An aspartate sits on a loop of Alr0084, a protein from Nostocales, with both its charged side chain and its backbone within reach of a partner. This protein is our target, and the binder is a helical miniprotein of 67 residues.

Target sequence: MDKLSYYRHTVQEIIKKYYDLSNSQLATATETKISDGVPDTVGDRMIIDEQRDQYLWLRCGWDGKKRVQHIILYLQIQNGKIWIEEDSTDLAIVDEMLVAGIPQTDIILGFHHPSKRGLTEFAIA

Starting binder: SKELWLMFAKRRYERSKKAVAKNPSKLNKEMLEASEKLLKELEETEDQGFDIQMKGYREFREIEAAN

Nothing here is measured; every structure and outcome is computed.

The aspartate is target Asp90. The binder's first helix reaches it along with target Tyr18, Ser22 and Asp95, while the third helix meets the same loop and the nearby strands. Each mutant is made from the parent sequence, meaning the best design so far, and compared with it. Changes always refer to binder residues.

## Mutant 1

Binder Phe8 rests against target Tyr18 and Thr89, while binder Arg15 pairs with Asp90 and touches Leu91. Is F8S with R15N harmful or helpful to the complex?

Prediction: Harmful. The mutant has no reliable placement on the target. Giving up an aromatic ring and a positive charge together probably costs both packing and attraction.

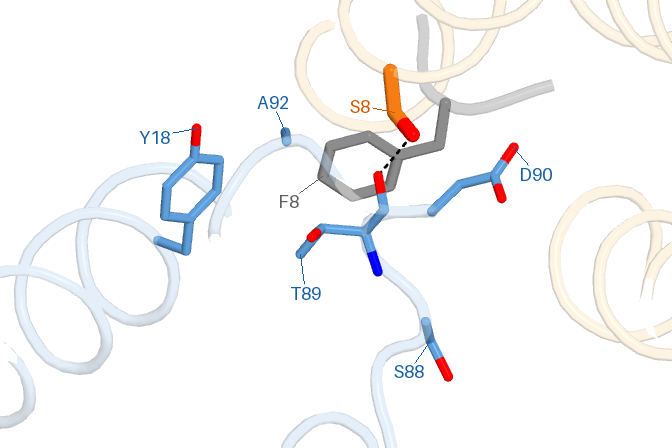
F8S, with the old side chain gray, the new one orange, and target residues including Tyr18, Thr89 and Asp90 blue. Here and below, any dashes link polar atoms that lie close in one sampled model; the text goes by what most predictions agree on, which may be fewer bonds.

## Mutant 2

Binder Leu4 touches target Ser22, and binder Tyr57 lies against Ser88 and hydrogen-bonds to Asp90. Does the L4Y, Y57A mutant gain or lose affinity?

Prediction: It loses affinity. Its position is uncertain. Alanine may leave a gap over the target loop, though the bulkier tyrosine could also be responsible.

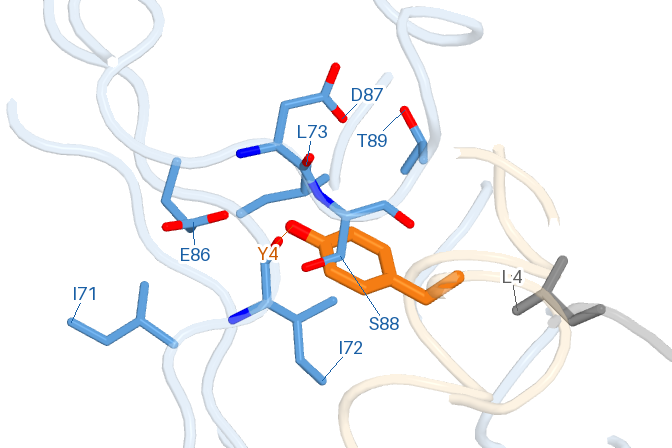
L4Y, overlaid on the parent's pose, with target Ile72, Glu86 and Ser88.

## Mutant 3

The binder's Phe8 and Tyr57 reach the target loop from different helices, the former at Thr89 and the latter at Ser88 and Asp90. How is binding affected by F8L with Y57F?

Prediction: Positively, and this becomes the parent sequence. Leu8 keeps target Thr89 but leaves Tyr18. Phe57 has no hydroxyl to bond with Asp90, yet covers Ser88, Thr89 and Asp90. Binder Arg15 switches its salt bridge to Asp95, and binder Ser1 gains a backbone hydrogen bond with Ser22, while binder Arg12 and Gln53 lose hydrogen bonds to the loop. Nonpolar packing may suit this loop, but neither change can be credited alone.

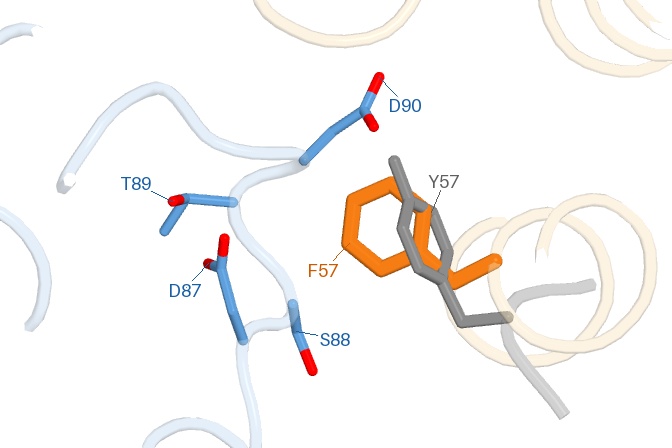
Y57F beside target Asp87, Ser88, Thr89 and Asp90.

## Mutant 4

On the binder's third helix, Asp51 pairs with target Lys66, and Glu64 now hydrogen-bonds to target His112. Will D51E with E64R let the binder engage more strongly?

Prediction: No, about as strongly, so the parent sequence stays. Glu51 keeps the salt bridge and bonds to target His70, while Arg64 pairs with Asp90. Long, flexible side chains may give up as much freedom as their new bonds are worth.

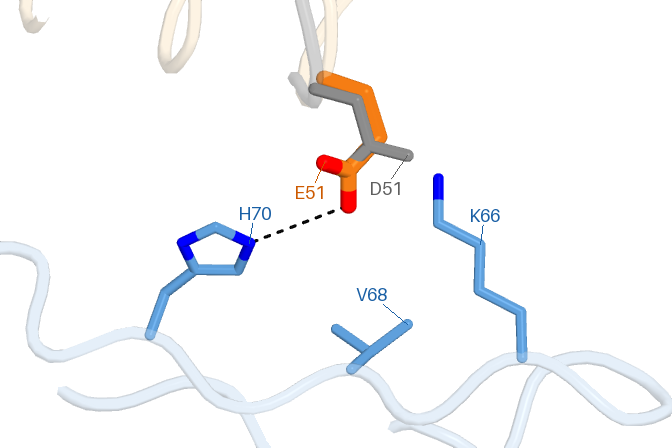
D51E with target Lys66, Val68 and His70.

## Mutant 5

Ser1, at the binder's tip, bonds backbone to backbone with target Ser22, and binder Asp51 pairs with Lys66. Does S1K with D51Y help or harm the complex?

Prediction: It harms it. Lys1 lies against target Gln25, while Tyr51 bonds to Asp63 and touches Lys66 and Val68. These contacts seem a poor trade, but they do not reveal which change is at fault.

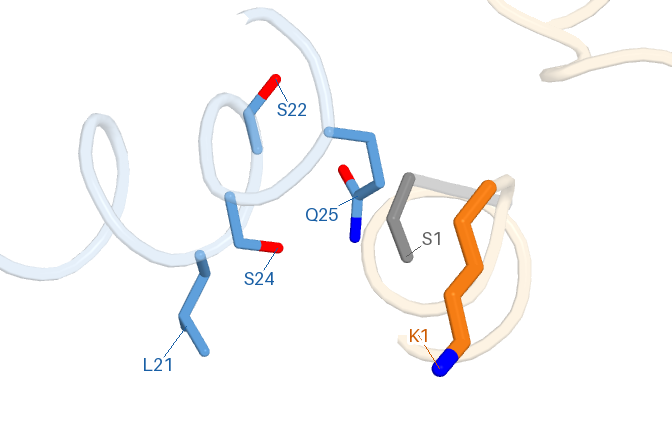
S1K near target Leu21, Ser22, Ser24 and Gln25.

## Mutant 6

In the binder's first helix, Leu8 touches target Thr89 and Arg15 pairs with target Asp95. Is affinity gained or lost with L8A and R15A?

Prediction: Lost, by a wide margin. Ala8 touches target Leu91, and Ala15 makes no lasting contact. Binder Gln53 regains its bond to Ser88, but binder Arg11 lets go of Asp95 and the Asp90 backbone. Trimming side chains may thus unsettle a neighbour that is itself unchanged.

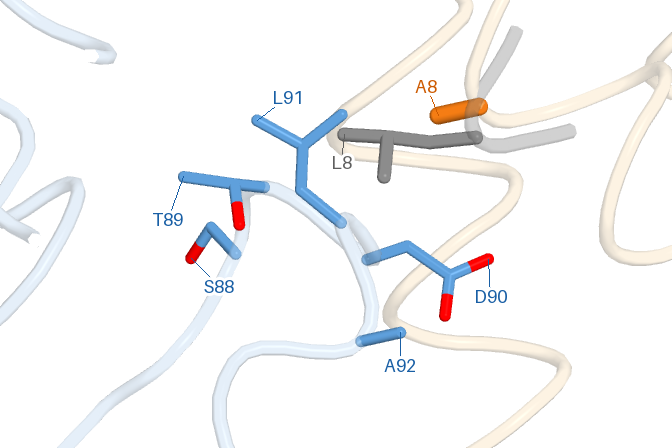
L8A with target Thr89, Asp90 and Leu91.

## Mutant 7

Binder Arg61 pairs with target Glu86, bonds to the Asp87 backbone and leans on Phe111; binder Arg15 pairs with Asp95. How do R15A and R61K affect binding?

Prediction: Negatively. Lys61 keeps only the salt bridge, Ala15 has no stable partner, and binder Arg12 loses its packing against Asp90. Lysine preserves charge but lacks arginine's flat, hydrogen-bonding head, which may account for part of the loss.

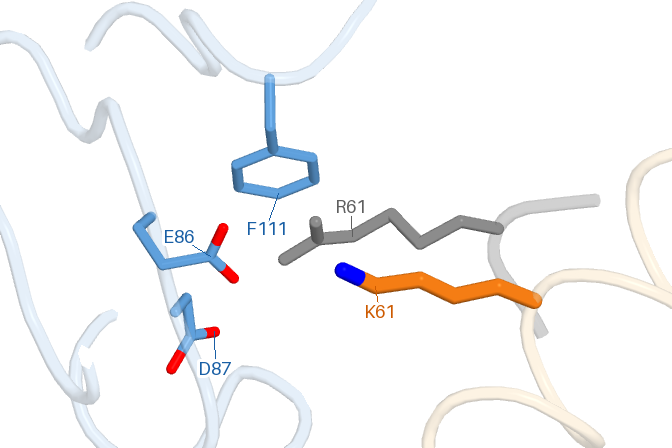
R61K beside target Glu86, Asp87 and Phe111.

## Mutant 8

Binder Arg12 lies against target Asp90 in a salt bridge, and binder Glu64 bonds to His112. Will R12E with E64F give a stronger hold?

Prediction: No, a far weaker one. No dependable arrangement of the complex emerges. Repulsion between Glu12 and target Asp90 is a plausible cause, though E64F may contribute.

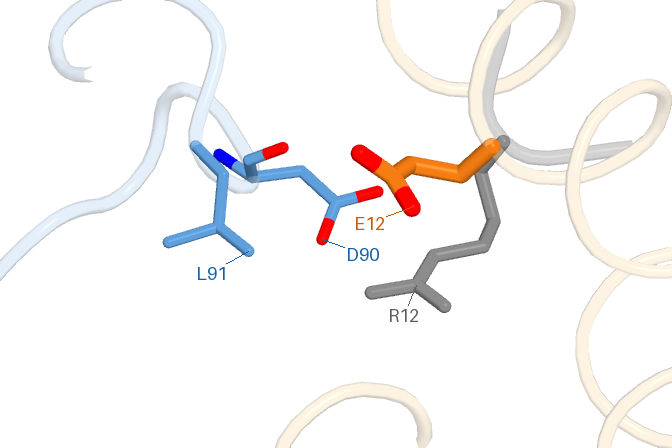
R12E, overlaid on the parent's pose, with target Asp90 and Leu91.

## Mutant 9

Binder Arg12 pairs with target Asp90, and binder Phe57 covers Ser88 through Asp90. Are R12L and F57R harmful or helpful?

Prediction: Very harmful. The binder cannot be placed with confidence. An arginine added to the third helix apparently does not make up for losing both the first helix's charge and the ring.

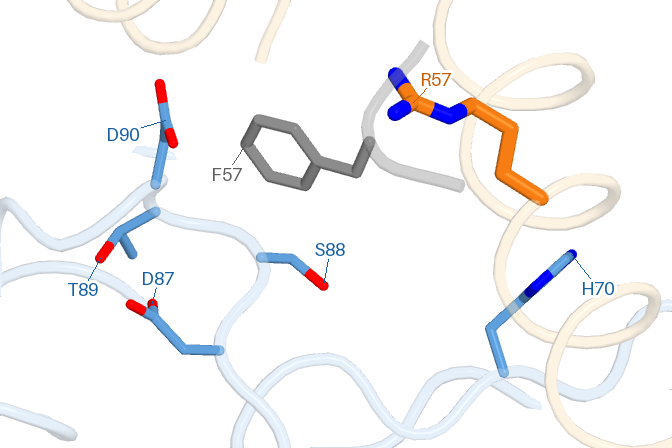
F57R, overlaid on the parent's pose, with target Ser88, Thr89 and Asp90.

## Mutant 10

Binder Glu33, on the second helix, has no regular contact with the target, and binder Gln53 only grazes Ser88. Does the E33K, Q53Y mutant gain or lose affinity?

Prediction: It gains a great deal and becomes the parent sequence. Tyr53 hydrogen-bonds to the backbone of target Ser88, and binder Trp5 now meets target Trp57. Binder Arg15 leaves Asp95 for the side chain and backbone of Asp90, against which binder Arg12 no longer packs. The rigid tyrosine may steady the loop. Lys33 stays out of contact, but its charge could favor an acidic site, so the credit cannot be divided.

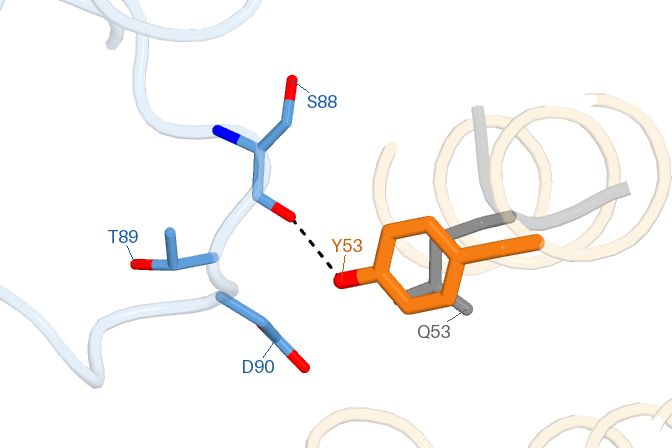
Q53Y beside target Ser88, Thr89 and Asp90.

## Mutant 11

Binder Leu4 now nestles among target Tyr18, Leu21 and Ser22. Binder Arg11 bonds to the Asp90 and Leu91 backbones, touches Ala92 and pairs with Asp95. How does binding respond to L4R with R11K?

Prediction: Very negatively. Arg4 comes close to the like charge of target Lys17, and Lys11 retains only Asp95. The binder shifts, moving its Trp5 from target Trp57 to Tyr18, Leu21 and Ser22. Repulsion and the lost backbone bonds probably both matter.

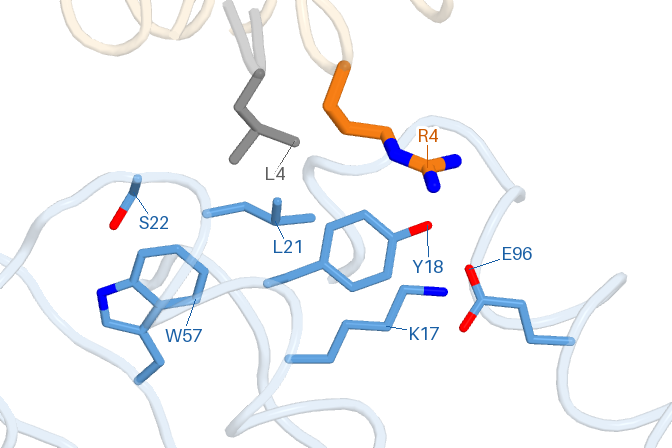
L4R with target Lys17, Tyr18, Leu21 and Ser22.

## Mutant 12

Binder Phe50 sits on the target's strands at Arg59, His70 and Ile72, and binder Asp51 pairs with Lys66. Will F50Y with D51E let the binder engage more strongly?

Prediction: No, about as strongly, and neither change is kept. Tyr50 stays against Arg59 and Ile72 and bonds to His70. Glu51 loses Lys66 and merely brushes His70. The ring, common to both residues at position 50, seems to do the work.

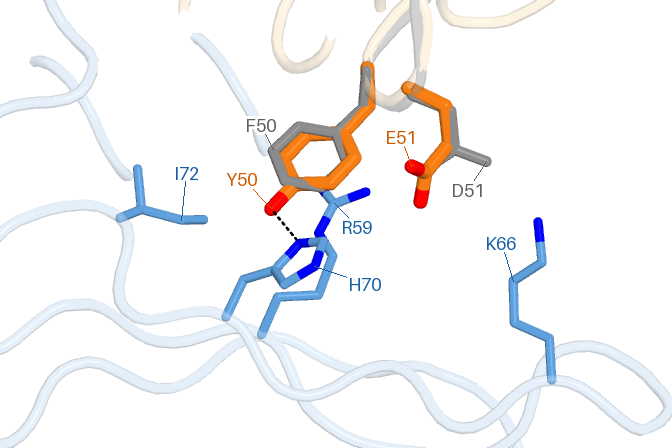
F50Y and D51E with target Arg59, Lys66, His70 and Ile72.

## Mutant 13

Binder Glu30, on the second helix, has no consistent target partner, whereas binder Phe50 touches Arg59, His70 and Ile72. Is E30K with F50Y harmful or helpful?

Prediction: Neither; it is roughly neutral, and the parent sequence stands. Tyr50 again bonds to target His70. Binder Asp51 loses Lys66 and nears the like-charged target Asp63, which suggests that its salt bridge is dispensable.

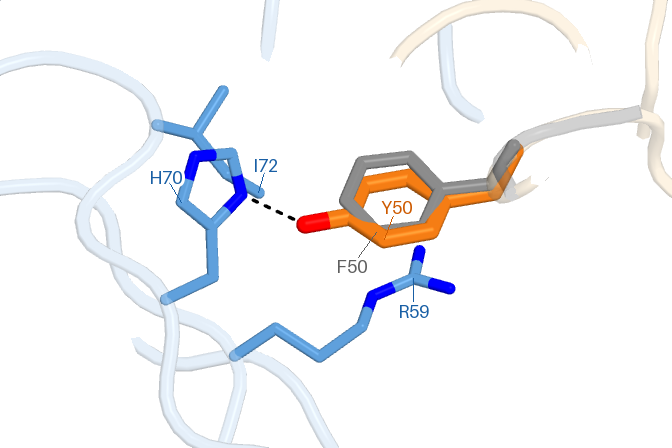
F50Y against target Arg59, His70 and Ile72.

## Mutant 14

Binder Leu8 touches target Thr89, and binder Arg15 holds Asp90 by side chain and backbone. Do L8F and R15Y raise or lower affinity?

Prediction: They lower it. Phe8 reaches target Tyr18, Thr89 and Ala92, but Tyr15 finds no lasting partner. The broader packing probably fails to repay the lost hold on Asp90, and phenylalanine may itself fit less well.

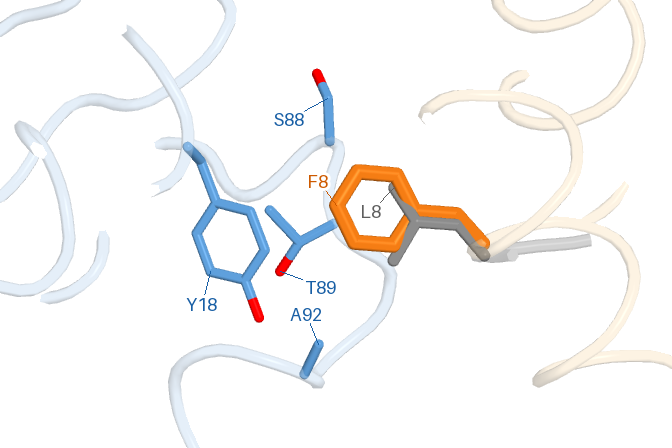
L8F among target Tyr18, Ser88, Thr89 and Ala92.

## Mutant 15

In the binder's third helix, Asp51 pairs with target Lys66, and Phe60 only skims target Asp90. How is binding affected by D51P with F60V?

Prediction: Negatively. Neither new residue keeps in touch with the target. Binder Met54 leaves Ser88 and binder Phe57 leaves Asp87, although binder Arg58 gains a bond to His70. Proline and valine are both less suited to helices, so altered helix geometry is a likelier cause than the missing salt bridge.

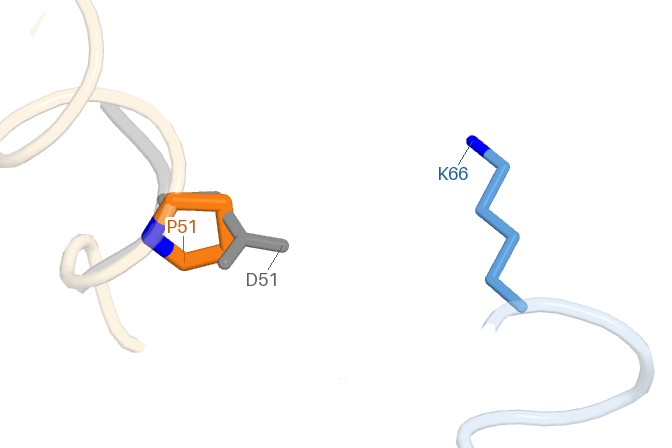
D51P near target Lys66.

## Mutant 16

Binder Phe50 rests on target Arg59, His70 and Ile72, and binder Phe57 on Asp87, Ser88 and Asp90. Will F50Y with F57R strengthen the binder's hold?

Prediction: No, it weakens it. Tyr50 bonds to His70 as before. Arg57 pairs with Asp90 and bonds to the Asp87 backbone, while binder Arg61 loses that backbone and Phe111. Since F50Y is tolerated in other mutants, Arg57 is the likely cause, perhaps by competing with Arg61.

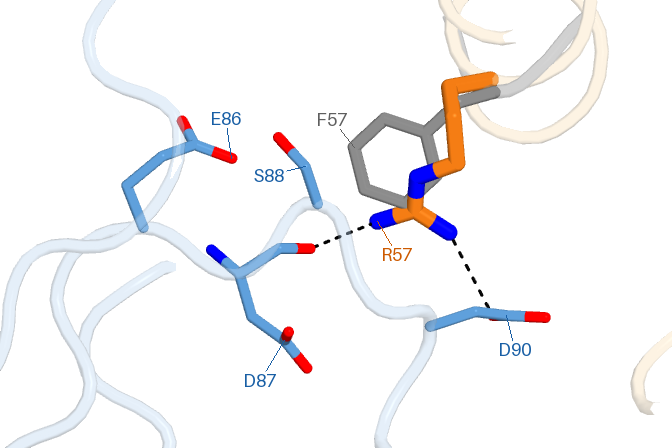
F57R with target Glu86, Asp87, Ser88 and Asp90.

## Mutant 17

Binder Leu4 contacts target Tyr18, Leu21 and Ser22, and binder Arg61 contacts Glu86, Asp87 and Phe111. Does the L4K, R61L mutant gain or lose affinity?

Prediction: It loses heavily. The complex has no trustworthy geometry. Putting a charge on a largely nonpolar patch while removing the partner of target Glu86 probably mismatches both sites.

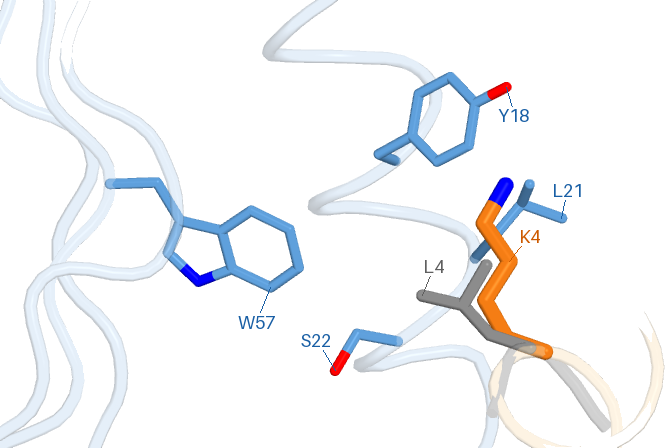
L4K, overlaid on the parent's pose, with target Tyr18, Leu21, Ser22 and Trp57.

## What the target asks for

The best design is mutant 10, which carries F8L, E33K, Q53Y and Y57F. It is predicted to bind far better than the starting design, and its interface is modelled with confidence.

Final binder: SKELWLMLAKRRYERSKKAVAKNPSKLNKEMLKASEKLLKELEETEDQGFDIYMKGFREFREIEAAN

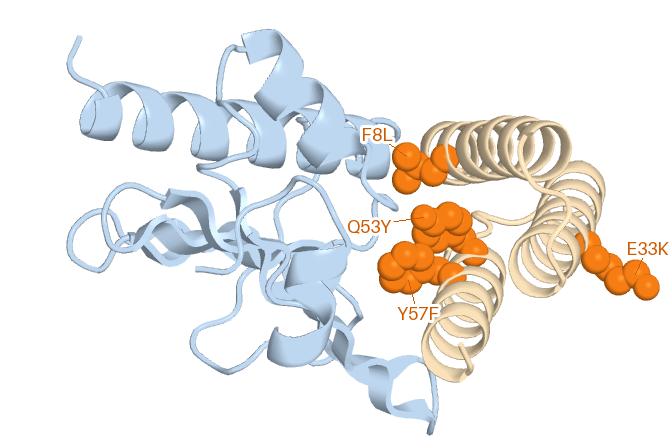
The final complex, with the target pale blue, the binder pale orange and side chains that differ from the start as orange spheres.

The predictions favor arginines facing the target's acids: binder Arg11, Arg12 and Arg15 around Asp90 and Asp95, and binder Arg61 at Glu86. Charge alone seems insufficient at positions 11 and 61, where lysine keeps the salt bridge but loses the backbone bonds and packing.

Around these, they favor binder Leu4 against the target helix bearing Tyr18 and Leu21, and binder Trp5 against target Trp57. Along the target loop they favor the nonpolar Leu8 and Phe57, with Tyr53 bonding to the Ser88 backbone. Binder position 50 accepts phenylalanine or tyrosine, and position 51 accepts either acid.

Because the changes come in pairs, each preference is an inference. With that caution, the predictions argue against replacing any of those arginines, putting a positive charge at position 4 or 57, shrinking position 8 or 57 to a very small side chain, or bringing proline and valine into the third helix.